The target was the DNA repair protein RadA from Ruminococcus bicirculans.

Target sequence: MGTLDVYLNIVGGLRLDDTACDLAVVLAVTSSLMDKAIPDDMLAIGEVGLGGEVRSVGNIDTRLREAARIGFSRVVLPKHSLAQLDTKQYPALELLGVSSIRSAIALL

Starting nanobody, numbered sequentially along the chain: QVQLQESGGGLVQAGGSLRLSCAASGTIFRNYAMGWYRQAPGKERELVAGIINNEYAFYADSVKSRFTISRDNAKNTVYLQMNSLKPEDTAVYYCAAVRFRNSRYKYWGQGTQVTVSS

The predicted pose of the binder on its target:
């Protein structure tokens, strides 16, 4: 429990200005260890808590519009955030809600 | 920047156990996700197990339920407990580290030989 959380806290105090990228960082290191590329069309957004839970982040609508504009087609995001969205506003995106890093890693 | 040194390899009879250790130095250990890989002669290096933090680990199908990866951040060390060893587990085992926030490079140890005799 403490290792990833402690890393995020230490790095966040110096270099992590936006915890919304925590989930992407976890997927990137897992992808690297597995030698398994993250699909080019996949973006991850979410904060990761102490127990590996995936938490909601601010400005989710803005982030999703930008993801679509850049050309992503799949977004992994906090399950709670997904439940509160009008997904019809994002017809170009497949929205994949997760509640934990375990569930997110399973999508690789 | 990070330096990794494996130990604990050796010769063991089939069905036996070994515990590998990998000591990390030259950096802040908790900034890294860790993995164990192995390479048998004539084969490609393959992932055996990875660990993101003390709560999340993952394994190759060939070693699930027999091997356990763990880490001790106070000792800057990652471990691989290998139980119920089989001759096909014979390989050089490598420790690797991937830095959070800059996962472009994998840093490798020198390797430790594990030989499982029938």
């Amino acid at each position: 429990m403490g290792t990833l959380d402690v890393y995020l806290n230490i790095v966040g105090g110096l270099r992590l200005d936006d915890t919304a990228c925590d989930l992407a960082v976890v997927l990137a290191v897992t992808s690297s260890l597995m030698d398994k590329a993250i699909p080019d069309d996949m973006l991850a957004i979410g904060e990761v808590g102490l127990g590996g839970e995936v938490r909601s982040v601010g400005n989710i609508d803005t982030r999703l519009r930008e993801a679509a504009r850049i050309g992503f087609s799949r977004v992994v995001l906090p399950k709670h955030s997904l439940a509160q969205l009008d997904t019809k506003q994002y017809p170009a995106l497949e929205l994949l809600g997760v509640s934990s890093i375990r569930s997110a890693i399973a999508l690789l | 920047q990070v330096q990794l040194q494996e130990s604990g390899g050796g010769l063991v009879q089939a069905g036996g156990s070994l515990r590998l250790s990998c000591a990390a130095s030259g950096t802040i250990f908790r900034n890294y996700a860790m993995g164990w890989y192995r390479q048998a002669p004539g084969k490609e290096r393959e992932l055996v197990a990875g660990i993101i933090n003390n709560e999340y680990a993952f394994y190759a199908d060939s070693v699930k339920s027999r091997f356990t990866i763990s880490r001790d951040n106070a000792k800057n060390t990652v471990y691989l407990q290998m139980n119920s060893l089989k001759p096909e587990d014979t390989a050089v085992y490598y420790c690797a580290a991937v830095r959070f926030r800059n996962s472009r490079y994998k840093y490798w140890g020198q390797g430790t030989q594990v030989t499982v005799s029938s």

Every structure and binding effect described here came from computational prediction, not from experiment.

The first variant combined A33M in CDR1 with R99N in CDR3, and predicted binding was much weaker. The binder's A33 had rested against target V29, which R99 only grazed. Methionine may have crowded a space suited to a methyl group, but the variant had no reliable pose in which to check.

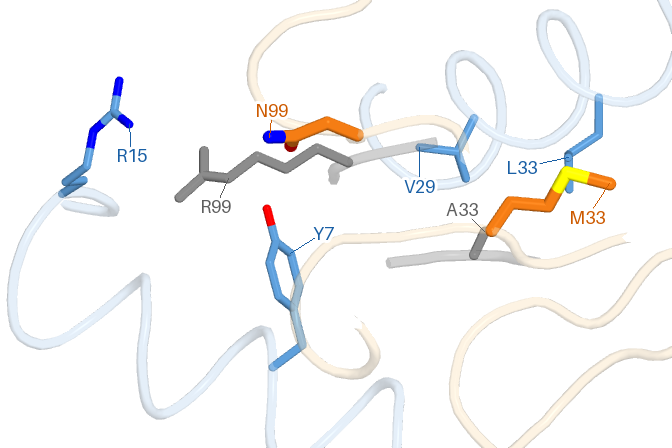
A33M and R99N on the earlier pose near target V29 and L33, with old side chains gray, new ones orange and target residues blue. Here and below, any dashes link polar atoms that lie close in one sampled model; some don't hold up in repeat predictions, and the text doesn't count them.

Pairing A33M with F58K in CDR2 also gave a large predicted loss. The binder's F58 had covered target T30, L33 and M34, a mostly nonpolar patch where a charge would be costly to bury. No dependable pose emerged, and either swap could have been responsible.

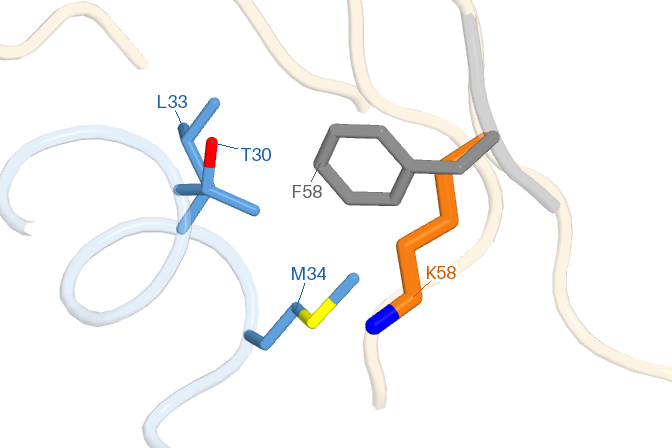
F58K laid onto the earlier pose beside target T30, L33 and M34.

E55L in CDR2 with K106Q in CDR3 was expected to reduce affinity sharply. The binder's E55 had no stable contact, whereas K106 formed a salt bridge with target D35 and a hydrogen bond to the backbone of target S32. Neutral glutamine cannot form that bridge, a plausible cause, though the variant's pose was uncertain.

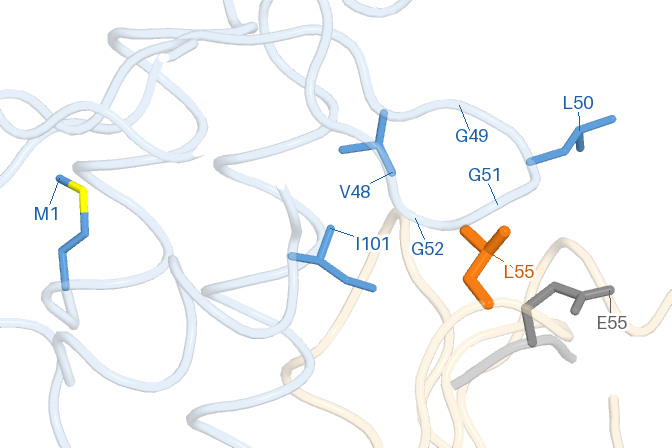
E55L near target L50, G51, G52 and I101.

The CDR2 swaps N53R and N54G left predicted binding essentially unchanged. Neither asparagine had engaged the target consistently. The new arginine merely brushed target D22, V26 and V48, and the glycine added no contact. The starting design remained the baseline.

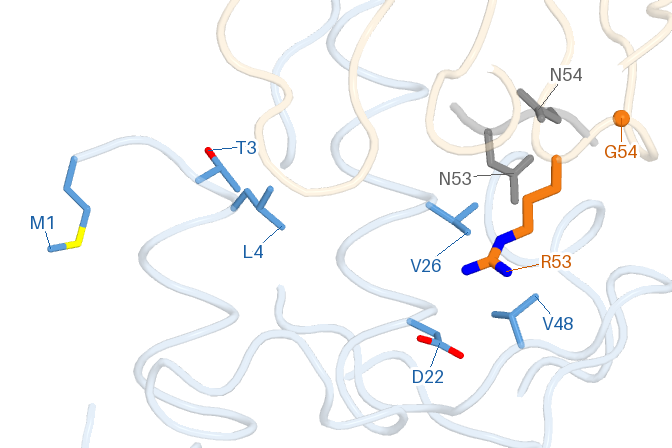
N53R and N54G with target D22, V26 and V48.

Y56E in CDR2 with S103P in CDR3 produced a predicted gain. The binder's Y56 had lain against target I101 and I105, and glutamate kept only I101. Proline retained serine's contact with target V29 and its backbone hydrogen bond to target S32, and added target A28. Its ring may have suited this nonpolar helix face while stiffening the loop, although the swaps were not tested separately. Despite losing a salt bridge between binder R101 and target D22, this variant became the baseline.

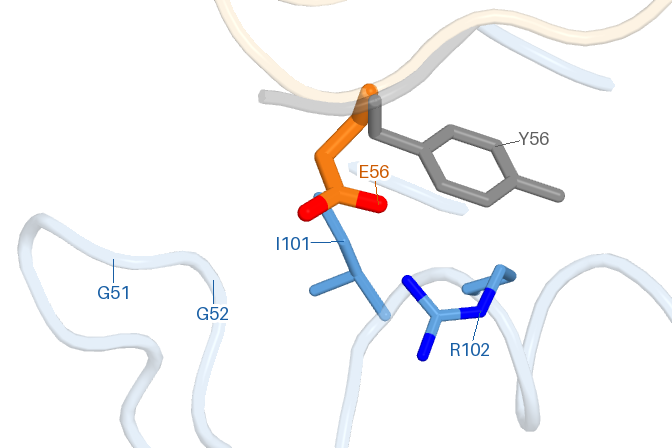
Y56E near target I101 and R102, with the old binder laid onto the new pose.

With F100Y and K106Y, both in CDR3, predicted binding fell far below the baseline. The binder's F100 had sat on target V25 and V29, and tyrosine added only a hydroxyl. Removing the charge that paired with target D35 was the more drastic change, but no trustworthy pose was available to confirm its role.

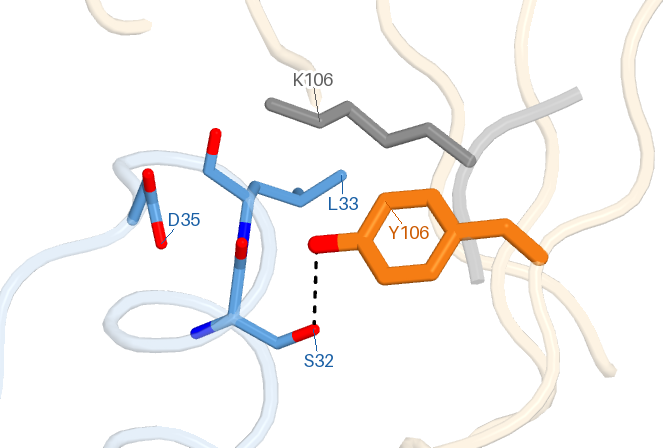
K106Y beside target S32, L33 and D35.

A33V with the CDR2 swap I52M brought a steep predicted loss. The binder's A33 had contacted target V29, and I52 had lightly touched target V29, T30 and L33. The variant could not be placed with confidence. Both replacements were nonpolar, so shape was a likelier problem than polarity.

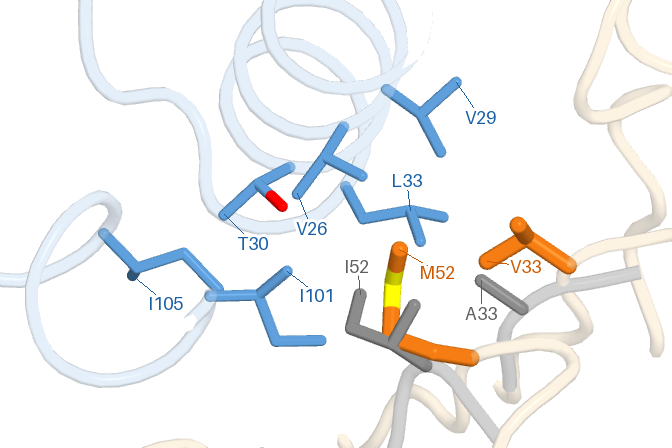
I52M and A33V among target V26, V29, T30 and L33.

Predicted binding was weaker with M34F in CDR1 and F58Y. Binder position 34 only skimmed target L33 before and after. Tyrosine at 58 kept target M34 and reached I105 but gave up T30 and L33, perhaps because its hydroxyl fitted poorly there. The bulkier residue at 34 could also have contributed.

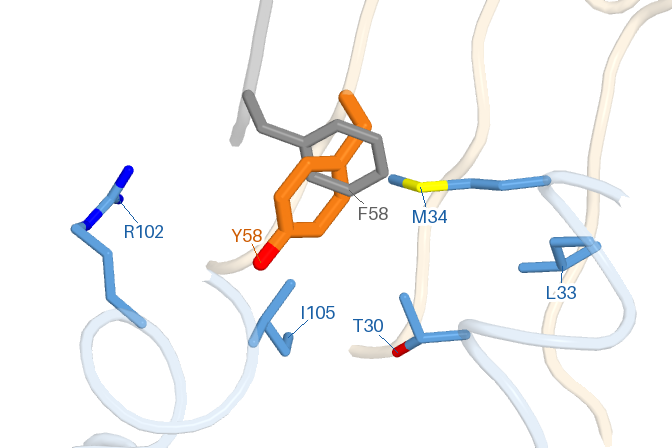
F58Y with target T30, L33, M34 and I105.

E55R with the CDR3 swap R104K made little predicted difference. Binder position 55 stayed peripheral, trading slight contact with target L50 and G51 for G51 and R102. The binder's R104 had formed a salt bridge with target D5, while lysine only grazed target S32. That bridge therefore seemed dispensable, and the baseline stood.

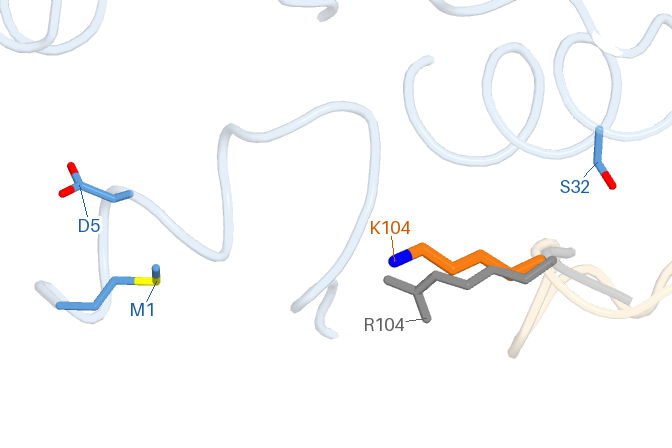
R104K with target D5 and S32.

P103I with K106T was expected to reduce affinity greatly. The binder's P103 had fitted against target A28 and V29, and K106 had held target S32 and D35. Isoleucine would loosen the loop's backbone, and threonine is short and uncharged. With no credible pose, these effects could not be separated.

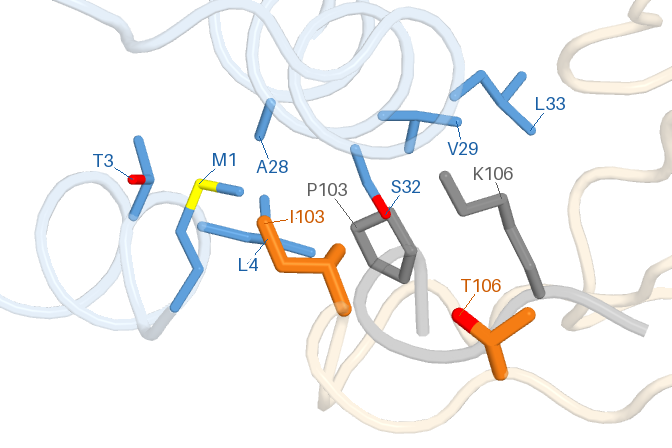
P103I and K106T near target A28, V29, S32 and L33.

I52L with F100Y was expected to enhance affinity. The binder's leucine made light contacts over a wider area, keeping target V29 and T30, leaving L33 and adding V26, I101 and I105. Tyrosine covered target V25 and V29 as phenylalanine had, and binder E56 now lay against target R102. The gain may have reflected a better overall fit, and both swaps entered the baseline. Since tyrosine was acceptable here, K106Y became the likelier cause of the earlier loss with F100Y.

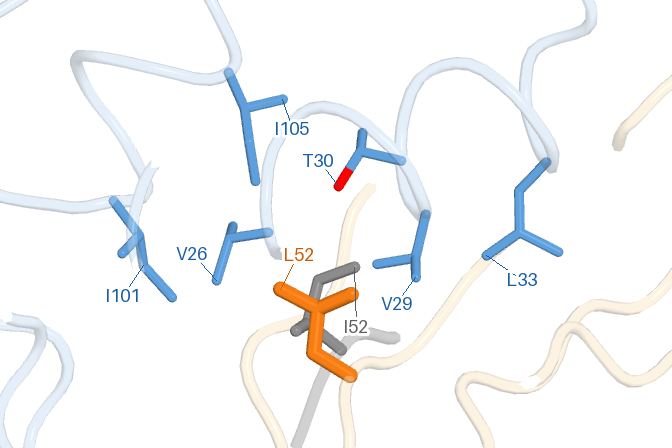
I52L among target V26, V29, T30, I101 and I105.

A large predicted loss followed L52R with Y100W. Arginine would bring a charge into the nonpolar surroundings of binder L52, and tryptophan would need more room over target V25 and V29. Either could explain why the pose became unreliable.

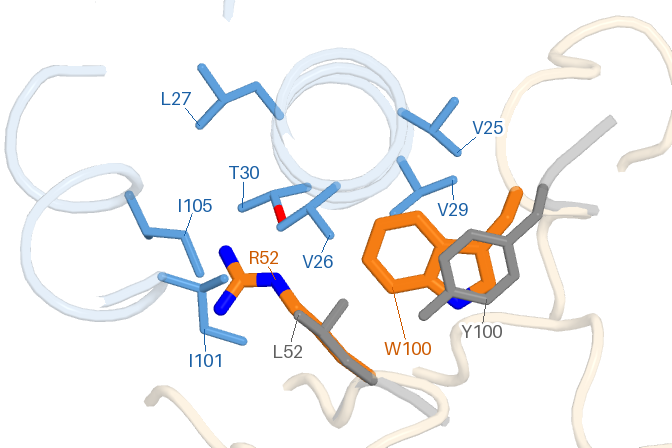
L52R and Y100W laid onto the earlier pose near target V25, V26, V29 and I101.

The CDR3 pair V98H and K106Y made predicted binding far weaker. The binder's V98 had nestled against target V29, S32 and L33, where a larger, polar ring might fit badly. The pose was again uncertain, as in every variant that removed the binder's K106.

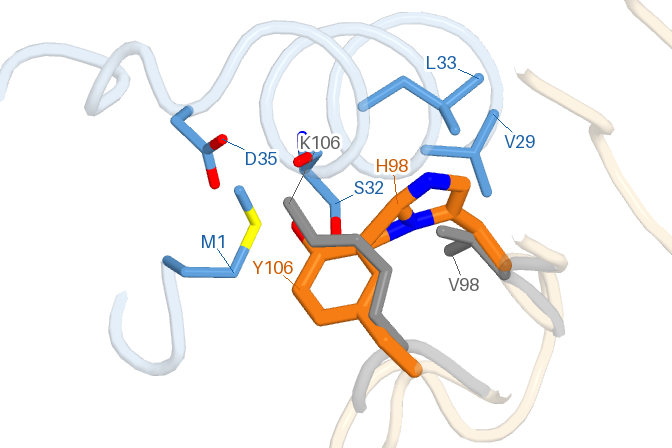
V98H and K106Y laid onto the earlier pose beside target V29, S32, L33 and D35.

Predicted affinity held about level with N54V and Y100I. The binder's N54 had brushed target L50, G51, G52 and I101, and valine brushed only I101. Isoleucine at 100 kept target V29 but lost V25, and binder V98 also lost its packing on V29. The contacts did not explain why this cost so little, and the baseline was kept.

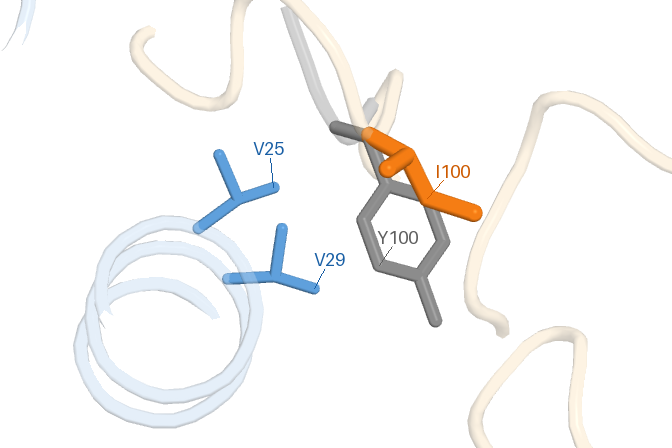
Y100I with target V25 and V29.

A33G with the CDR3 swap Y105I had no clear effect on predicted binding. By now binder A33 touched target V29 and L33 only lightly, and glycine did likewise. Neither residue at binder position 105 engaged the target steadily. Binder P103 gained contact with target L4, but the variant was not carried forward.

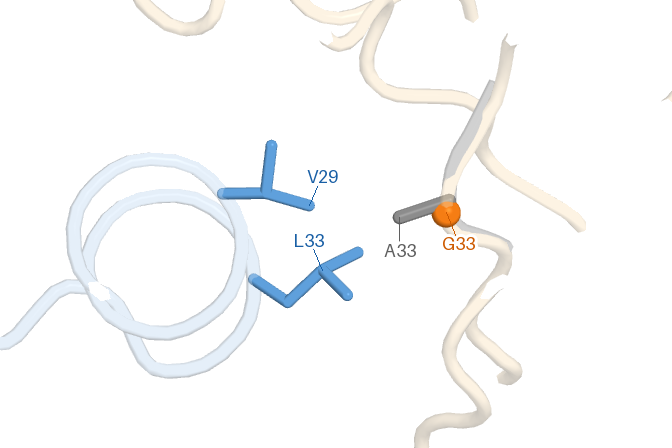
A33G beside target V29 and L33.

Predicted binding was stronger with F58L and R99P. Leucine kept the contact with target M34 but not those with T30 and L33, while proline grazed target V29 as arginine had. The contacts alone did not account for the gain. Proline may have steadied CDR3, or the smaller leucine may have eased the fit. This variant became the baseline.

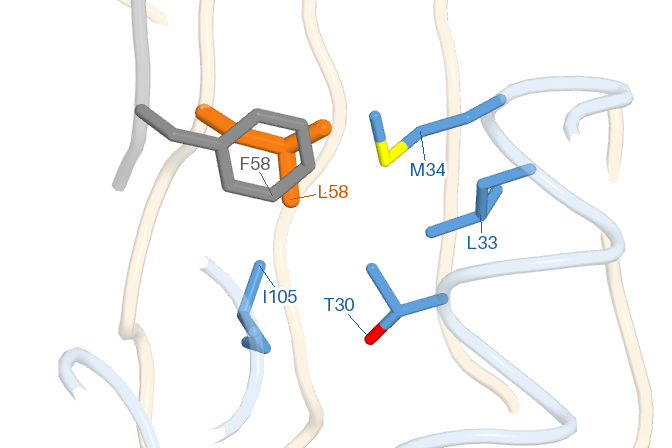
F58L with target T30, L33, M34 and I105.

A33G with the CDR3 swap R101S left predicted affinity about the same. Glycine again matched alanine's faint contacts with target V29 and L33. The binder's R101 no longer had a stable partner, and serine found none, so the baseline was retained.

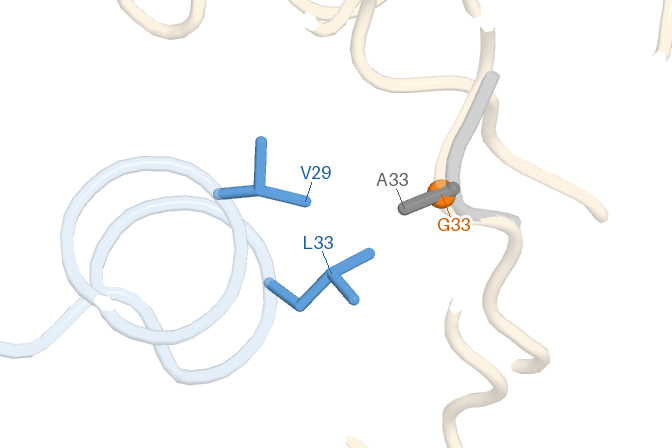
A33G next to target V29 and L33.

The best design carried I52L, Y56E, F58L, R99P, F100Y and S103P. Its modelled interface was confident, and its predicted binding was far stronger than at the start.

Final sequence: QVQLQESGGGLVQAGGSLRLSCAASGTIFRNYAMGWYRQAPGKERELVAGILNNEEALYADSVKSRFTISRDNAKNTVYLQMNSLKPEDTAVYYCAAVPYRNPRYKYWGQGTQVTVSS

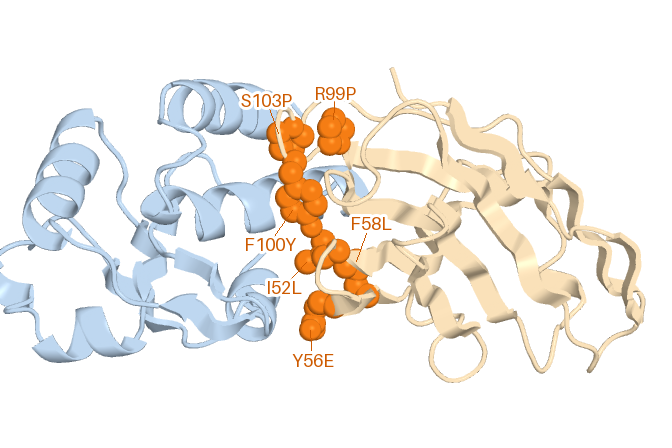
The final complex, with the target pale blue, the binder pale orange and the side chains that differ from the start as orange spheres.

The predictions favored nonpolar coverage of the target helix from V25 to M34. Binder V98 lay on target V29, S32 and L33, Y100 on V25 and V29, and P103 on L8, A28 and V29, while binder L47 and L58 met target M34. Position 100 accepted phenylalanine, tyrosine or isoleucine. Leucine at 52 and proline at 99 accompanied gains despite making only light contact.

Polar contacts bordered this patch. Binder Y37 hydrogen-bonded to the backbone of target L33, the backbone of P103 bonded to target S32, and E56 lay against target I101 and formed a salt bridge with R102. Binder K106, holding target S32 and D35, appeared the most important to preserve.

Because the swaps came in pairs, the warnings were inferences. The predictions favored keeping lysine at binder position 106 and alanine or glycine at 33. They disfavored variants with a positive charge at 52 or 58, methionine at 52, tyrosine at 58, histidine at 98, tryptophan at 100 or isoleucine at 103. Binder positions 53 to 55, 101, 104 and 105 seemed to leave the most freedom.